# A minibinder against a Vibrionaceae phage protein

The target was a phage protein from Vibrionaceae.

Target sequence: MAIQAVEVKRDEMGNFVHPDYPWALESGDYADVAMWFVDHGLFYQVDLFDRSASEELKREFYQSESKNLTIWNPKPPCAGAFLLAIQNYEDEPYAVWAVHAEQIRAV

Starting binder: QSFLENPRFKNPKFQKLYEEMKKIVKKYLKDEKILKKKLKEAGREFFKKIETEEELEPGNPFYQILLIKILDYVKSQ

Folding the sequences together gives this model.
Amino acid sequence: MAIQAVEVKRDEMGNFVHPDYPWALESGDYADVAMWFVDHGLFYQVDLFDRSASEELKREFYQSESKNLTIWNPKPPCAGAFLLAIQNYEDEPYAVWAVHAEQIRAV
Amino acid sequence: QSFLENPRFKNPKFQKLYEEMKKIVKKYLKDEKILKKKLKEAGREFFKKIETEEELEPGNPFYQILLIKILDYVKSQ
Repeated sequence: MAIQAVEVKRDEMGNFVHPDYPWALESGDYADVAMWFVDHGLFYQVDLFDRSASEELKREFYQSESKNLTIWNPKPPCAGAFLLAIQNYEDEPYAVWAVHAEQIRAV
Repeated sequence: QSFLENPRFKNPKFQKLYEEMKKIVKKYLKDEKILKKKLKEAGREFFKKIETEEELEPGNPFYQILLIKILDYVKSQ
């Protein structure tokens, strides 16, 4: 069954994980991850908070004790992109976006 | 077309990796598990050689584009 976008419902800390998120690959490396996405007909992009957020937003997040991600609203990298995750891992927040590979071929 | 015409994909380093992966496909076409293992190993070796350059991160689009092309190549065989 093809992986589809779902309604993004973030928890009280601002986290979101898609039901089909590939948890098993978090112990794998980038080659394992890339192969998984391509096998599922997906192209993915990772949005790192440290690289995309404004300096003001980064200051607010890193100076907070709660490390609450609700202040971060990452933007889709292109039309048709859907979220697989918005998470904070060891104080390094990230978002994972997926795009159906057929859309990439068509462009 | 536009996918294959990406200037960064025409980079000699990526082109060399693509040619290496096509050879791997020809050798291991009959065994999908071994094929994918060998393709991942080739990718890992490639990233080791360029890790001091700022080109590649997790989710790097050029590696994914290359893999898409390789899987298309597998289908054409």

All structures and binding effects described here are model predictions, and none should be taken as an experimental result.

## The target helix around M35 and V38

The first mutant was K40R/I68L. In the binder's second helix, K40 touched target A31 and M35 and formed a salt bridge with D32; in its third, I68 lay against target V38 and R105. Predicted affinity decreased. Arginine kept the bridge but left A31, leucine traded R105 for A101, and binder K36 lost target M35. Even with charge and hydrophobicity conserved, the new shapes apparently fitted less well.

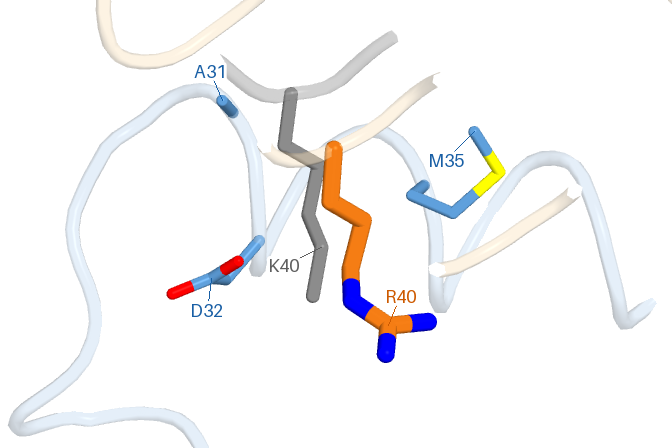
K40R beside target A31, D32 and M35, with the old side chain gray, the new one orange and target residues blue. Throughout, dashed lines are the polar contacts of just the one model drawn; the text follows the consensus of the predictions, so the two can differ.

L39F/Q64T changed binder L39, which rested on target M35, and Q64, which touched target F43 and Y44 and hydrogen-bonded to the Y44 backbone. The predicted loss was large, and the complex could not be modelled reliably. Threonine may be too short to reach that backbone, or phenylalanine too bulky beside M35.

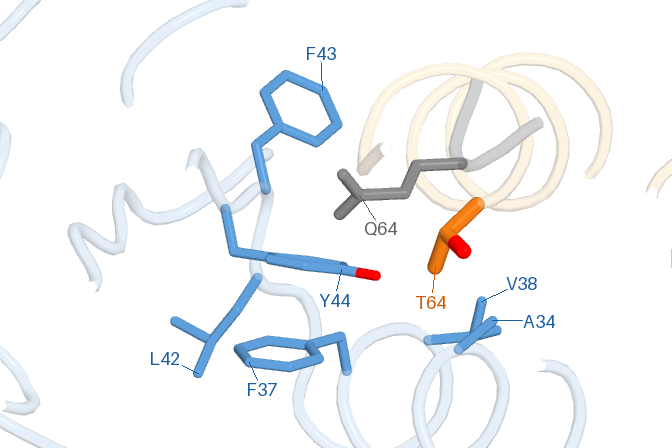
Q64T near target F43 and Y44.

In R44H/I68T, the binder gave up the isoleucine against target V38 and R105, along with an arginine that touched target A31 and formed salt bridges with D29 and D32. Predicted binding was far weaker, with no dependable placement. Histidine is short and mostly uncharged, probably a poor partner for aspartates, while threonine brings a hydroxyl to a nonpolar contact.

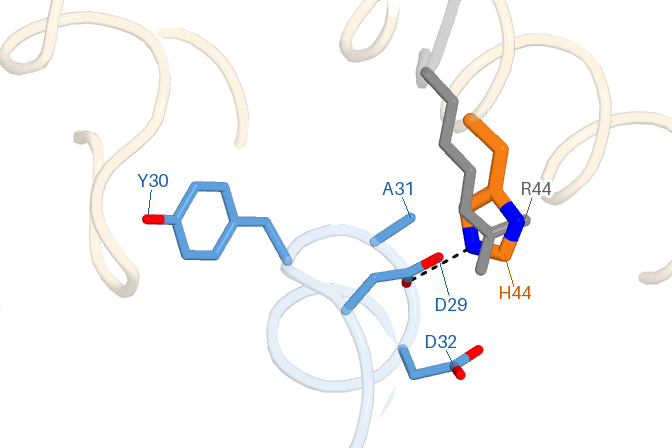
R44H near target D29, A31 and D32.

L39F/I68V altered two hydrophobic binder residues, which met target M35 and V38 respectively. The predicted effect was strongly negative, and the binder's position became uncertain. Both remained nonpolar, which suggests that size mattered at one site or both.

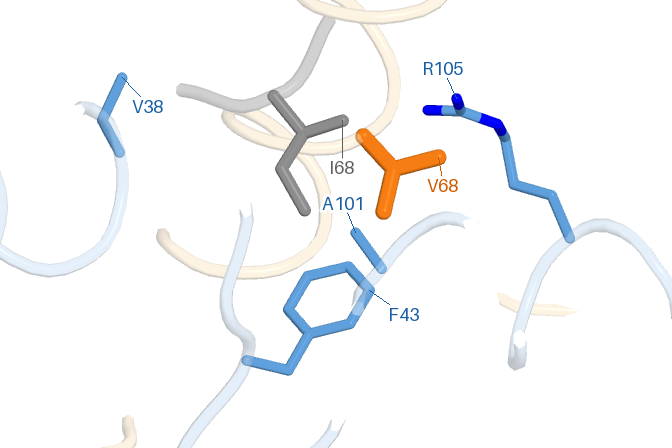
I68V among target V38, F43, A101 and R105.

F3P/Q64M replaced a binder loop residue touching target I104 and the glutamine bonded to the target's Y44 backbone. This mutant was expected to be a weaker binder. Proline still met I104, and methionine spread across target A34, F37, V38, F43 and Y44, but the hydrogen bond vanished and binder I68 lost V38. Broader nonpolar contact may not have repaid those losses.

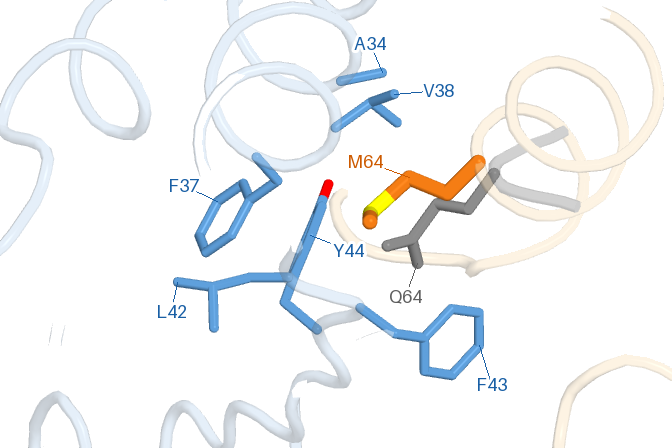
Q64M among target A34, F37, V38, F43 and Y44.

## Target D32, R105 and their surroundings

K40R/D72V involved salt bridges in both directions: binder K40 to target D32, and binder D72 to target R105. Predicted affinity fell sharply, and no trustworthy arrangement emerged. Arginine had preserved its bridge earlier, so suspicion falls on valine, which cannot balance the charge of R105, although it was not tested alone.

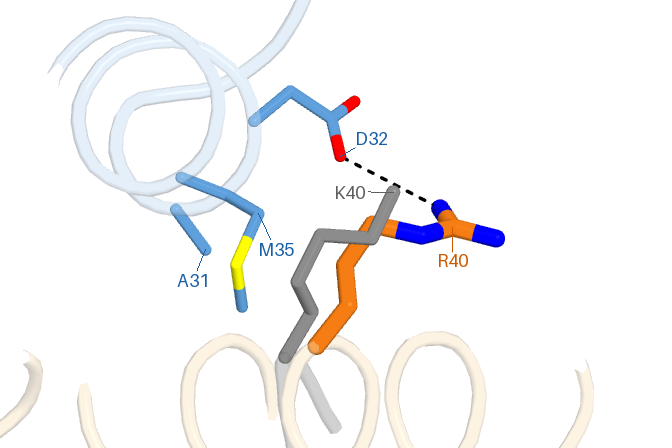
K40R near target D32 and M35.

Next came S2V/I68N. Binder S2 only grazed target V107, whereas I68 sat against V38 and R105. The result was a large predicted loss, with the binding geometry unresolved. A polar amide in place of the hydrophobic isoleucine seems the likelier cause, given how peripheral S2 was.

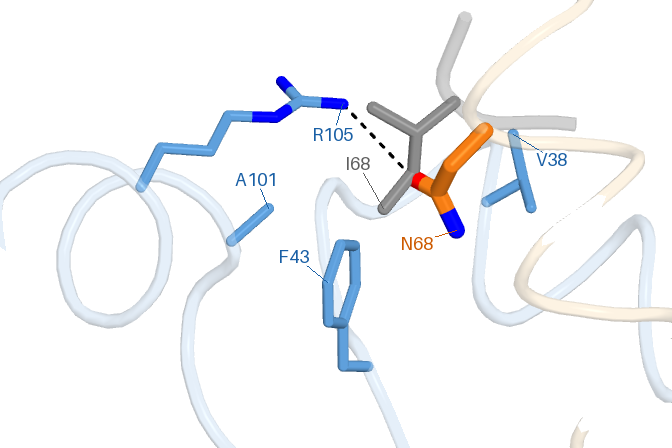
I68N near target V38 and R105.

## Target aromatics Y30 and F43

F47Y/Y63H changed two binder rings, F47 against target Y30 and Y63 against target A34. Predicted binding was much weaker, and the model could not place the binder with confidence. Both mutations added polarity, which may suit these largely nonpolar contacts poorly.

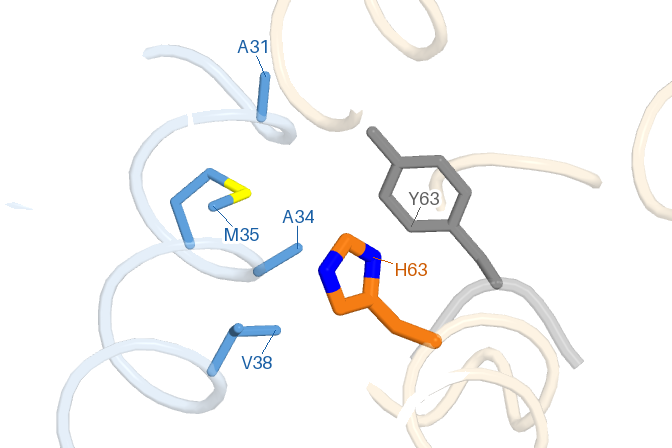
Y63H near target A31, A34 and M35.

K26E/P61N combined a charge reversal in the binder's first helix, where K26 made no lasting target contact, with replacement of a third-helix proline touching target F43. Predicted affinity increased, and this mutant became the current lead. E26 stayed clear of the target and N61 still met F43. Elsewhere, binder F3 reached target C78, Q64 reached A34, and the binder's G43 backbone hydrogen-bonded to target Y30. Removing proline may have let the helix settle differently, but neither mutation was isolated.

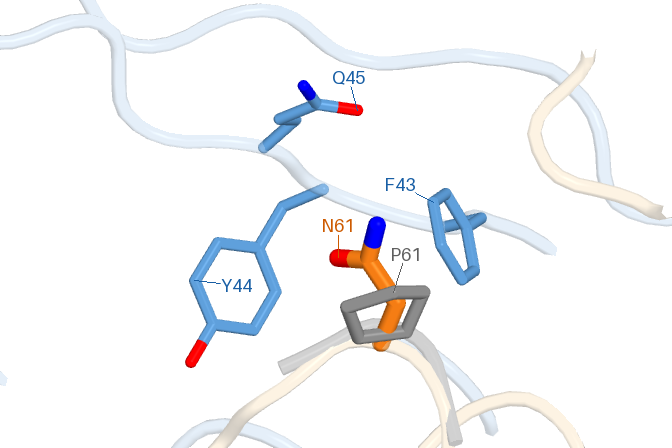
P61N beside target F43, Y44 and Q45.

K36P/Y63H was built on this new lead, where binder K36 touched target M35 and paired with D39, and Y63 lay over target Y30, A31 and A34. The predicted effect was strongly negative, leaving no reliable complex. Proline removes the charge and could distort the second helix, while histidine offers less surface than tyrosine.

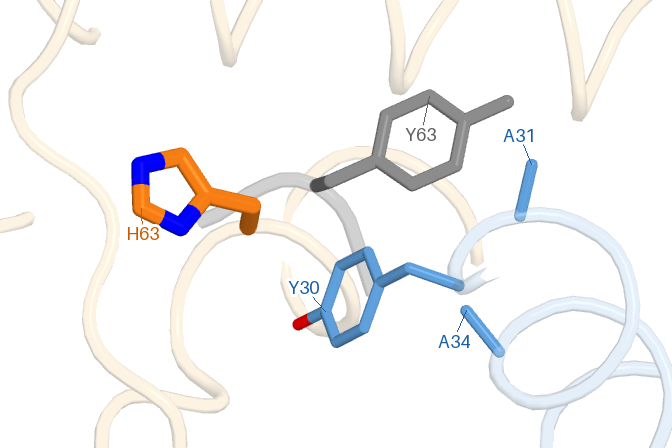
Y63H near target Y30, A31 and A34.

## The acidic patch and the strand residues

R44I/E57D replaced the binder arginine bridging target D29 and D32 and shortened a glutamate that just brushed target R51. It was expected to be a far weaker binder, and its placement was uncertain. Isoleucine cannot pair with aspartates, which probably mattered more than trimming a marginal contact.

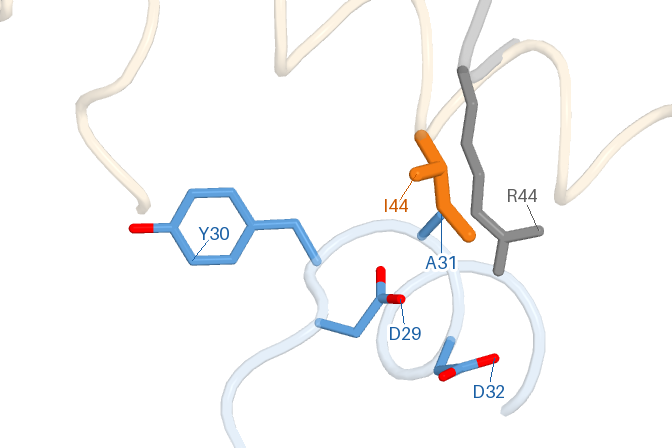
R44I beside target D29 and D32.

N61D/I68V changed binder N61, next to target F43, and I68, which in the current lead nestled among target V38, F43, A101, I104 and R105. Predicted affinity decreased greatly. D61 still met F43, but valine made only glancing contact with V38, F43 and R105, and binder F3 lost target C78. Valine appeared too small for this pocket, though the new negative charge may also have contributed.

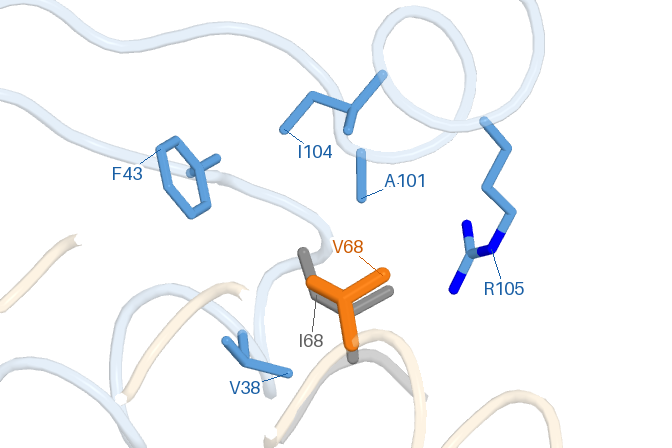
I68V within target V38, F43, A101, I104 and R105.

In K36R/R44Y, the mutated binder residues were the lysine paired with target D39 and the arginine paired with D29 and D32. A large predicted loss followed, without a credible binding arrangement. Position 36 stayed positive, so the neutral ring at 44 is the more plausible cause, consistent with the histidine and isoleucine mutants.

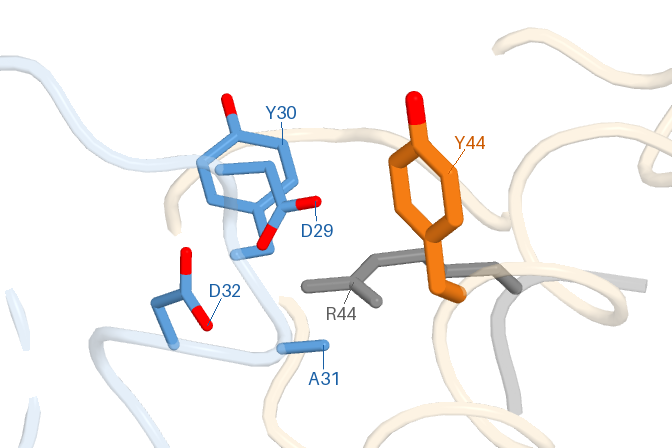
R44Y near target D29, Y30 and D32.

N60R/V74A changed two third-helix binder residues, neither in regular contact with the target. The predicted gain was large, and both mutations were carried forward into the current lead. A74 remained off the interface, but R60 lay against target Y30, Y44 and V46. Binder E53 touched target R51, E54 formed a salt bridge with it, and L56 met Y30, while F3 let go of F43, C78 and I104. Arginine's long chain and flat, charged tip suit aromatic rings and probably extended the interface, although a contribution from V74A cannot be excluded.

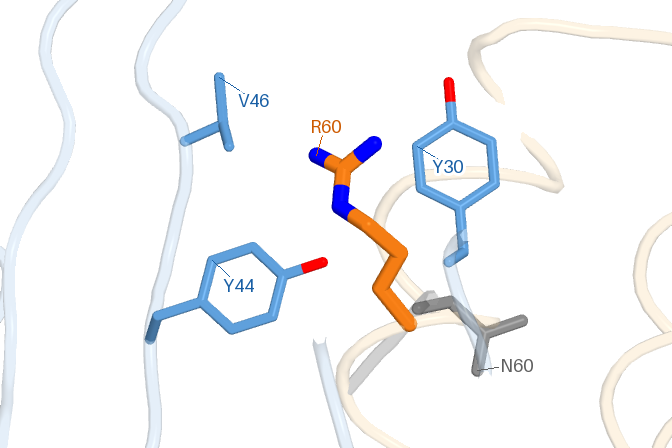
N60R beside target Y30, Y44 and V46.

## The interface around target A31 and A34

Q64F/K69F replaced the binder glutamine that touched target A34, F43 and Y44 and bonded to the Y44 backbone, plus a lysine skimming target I104 and V107. Predicted binding was far weaker than for the current lead. F64 added target F37 and V38 but lost the hydrogen bond, and F69 found no lasting partner. Binder E53, E54 and L56 also lost their hold on target R51 and Y30. As with methionine, extra nonpolar contact seemed a poor substitute for glutamine's bond.

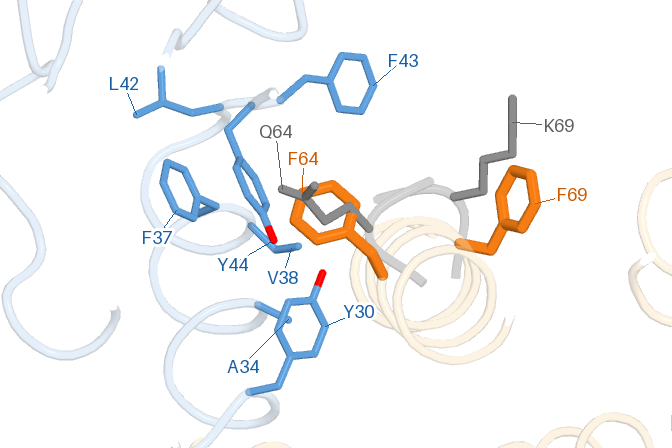
Q64F/K69F with target A34, F37, V38, F43 and Y44.

K40P/F47P put prolines into the binder's second helix, where K40 touched target M35 and paired with D32, and F47 met target Y30. The predicted effect was strongly negative. P40 touched A31 and M35 without the salt bridge, and P47 lost Y30. Binder R60 left target Y44 and V46, and binder E32 came close to the like-charged target D39. Helix distortion may have compounded the direct losses.

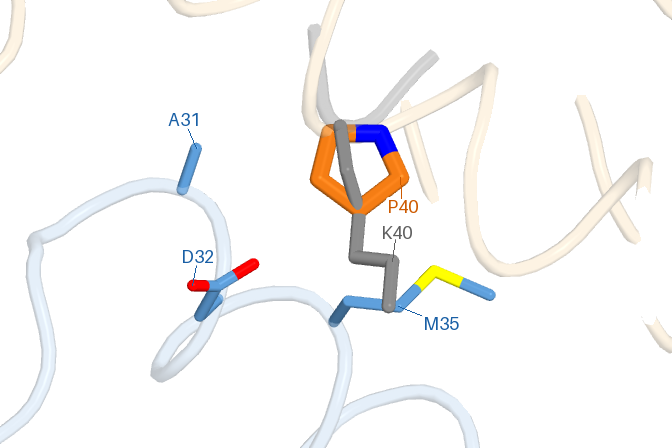
K40P near target A31, D32 and M35.

K40M/Y63W changed the same lysine and the binder tyrosine lying on target A31 and A34. Predicted affinity decreased. Methionine touched A31, D32 and M35 but formed no salt bridge, while tryptophan hydrogen-bonded to the A31 backbone and left A34. Binder R44 lost its bridge to target D29, R60 lost Y30, and L67 lost A34. The missing charge, or displacement by the larger ring, could explain the decline.

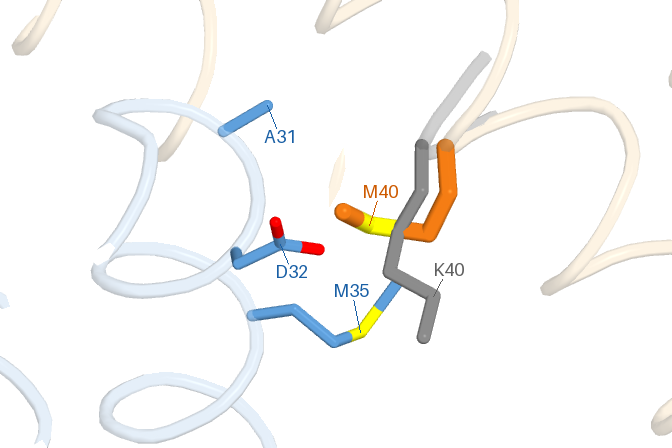
K40M beside target A31, D32 and M35.

## What the target asks of a binder

The best design overall carried K26E/N60R/P61N/V74A. Its interface was modelled with confidence, and its predicted binding was far stronger than the starting binder's.

Final binder: QSFLENPRFKNPKFQKLYEEMKKIVEKYLKDEKILKKKLKEAGREFFKKIETEEELEPGRNFYQILLIKILDYAKSQ

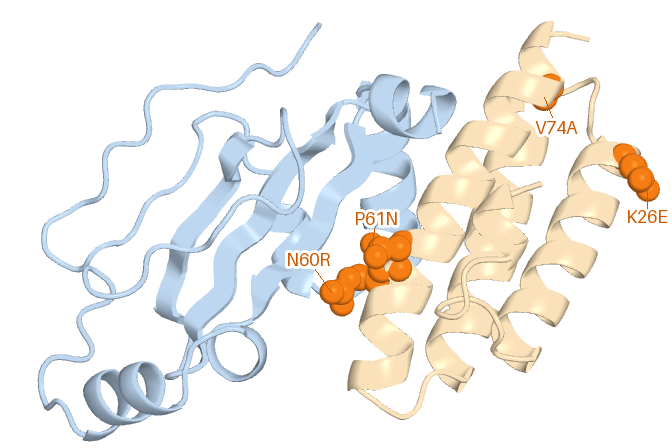
The final complex, with the target pale blue, the binder pale orange and side chains that differ from the start shown as orange spheres.

The predictions favored a closely fitted nonpolar center flanked by complementary charges, though paired mutations leave individual contributions inferred. In the center, binder I68 filled the pocket around target V38, F43 and I104, supported by I65 and L67, while Y63 covered target A31 and A34 and F47 met Y30. Binder Q64 supplied an amide able to reach the target's Y44 backbone.

Around this center, the predictions favored positive binder residues K36, K40 and R44 facing target D39, D32 and D29, and negative E54 and D72 facing target R51 and R105. They also favored a long arginine at binder position 60 against target Y30 and Y44, and asparagine over proline at 61. They argued against neutralizing the salt bridges, placing prolines in the second helix, shrinking or reshaping I68, resizing the ring at 63, and exchanging the hydrogen bond of Q64 for hydrophobic bulk.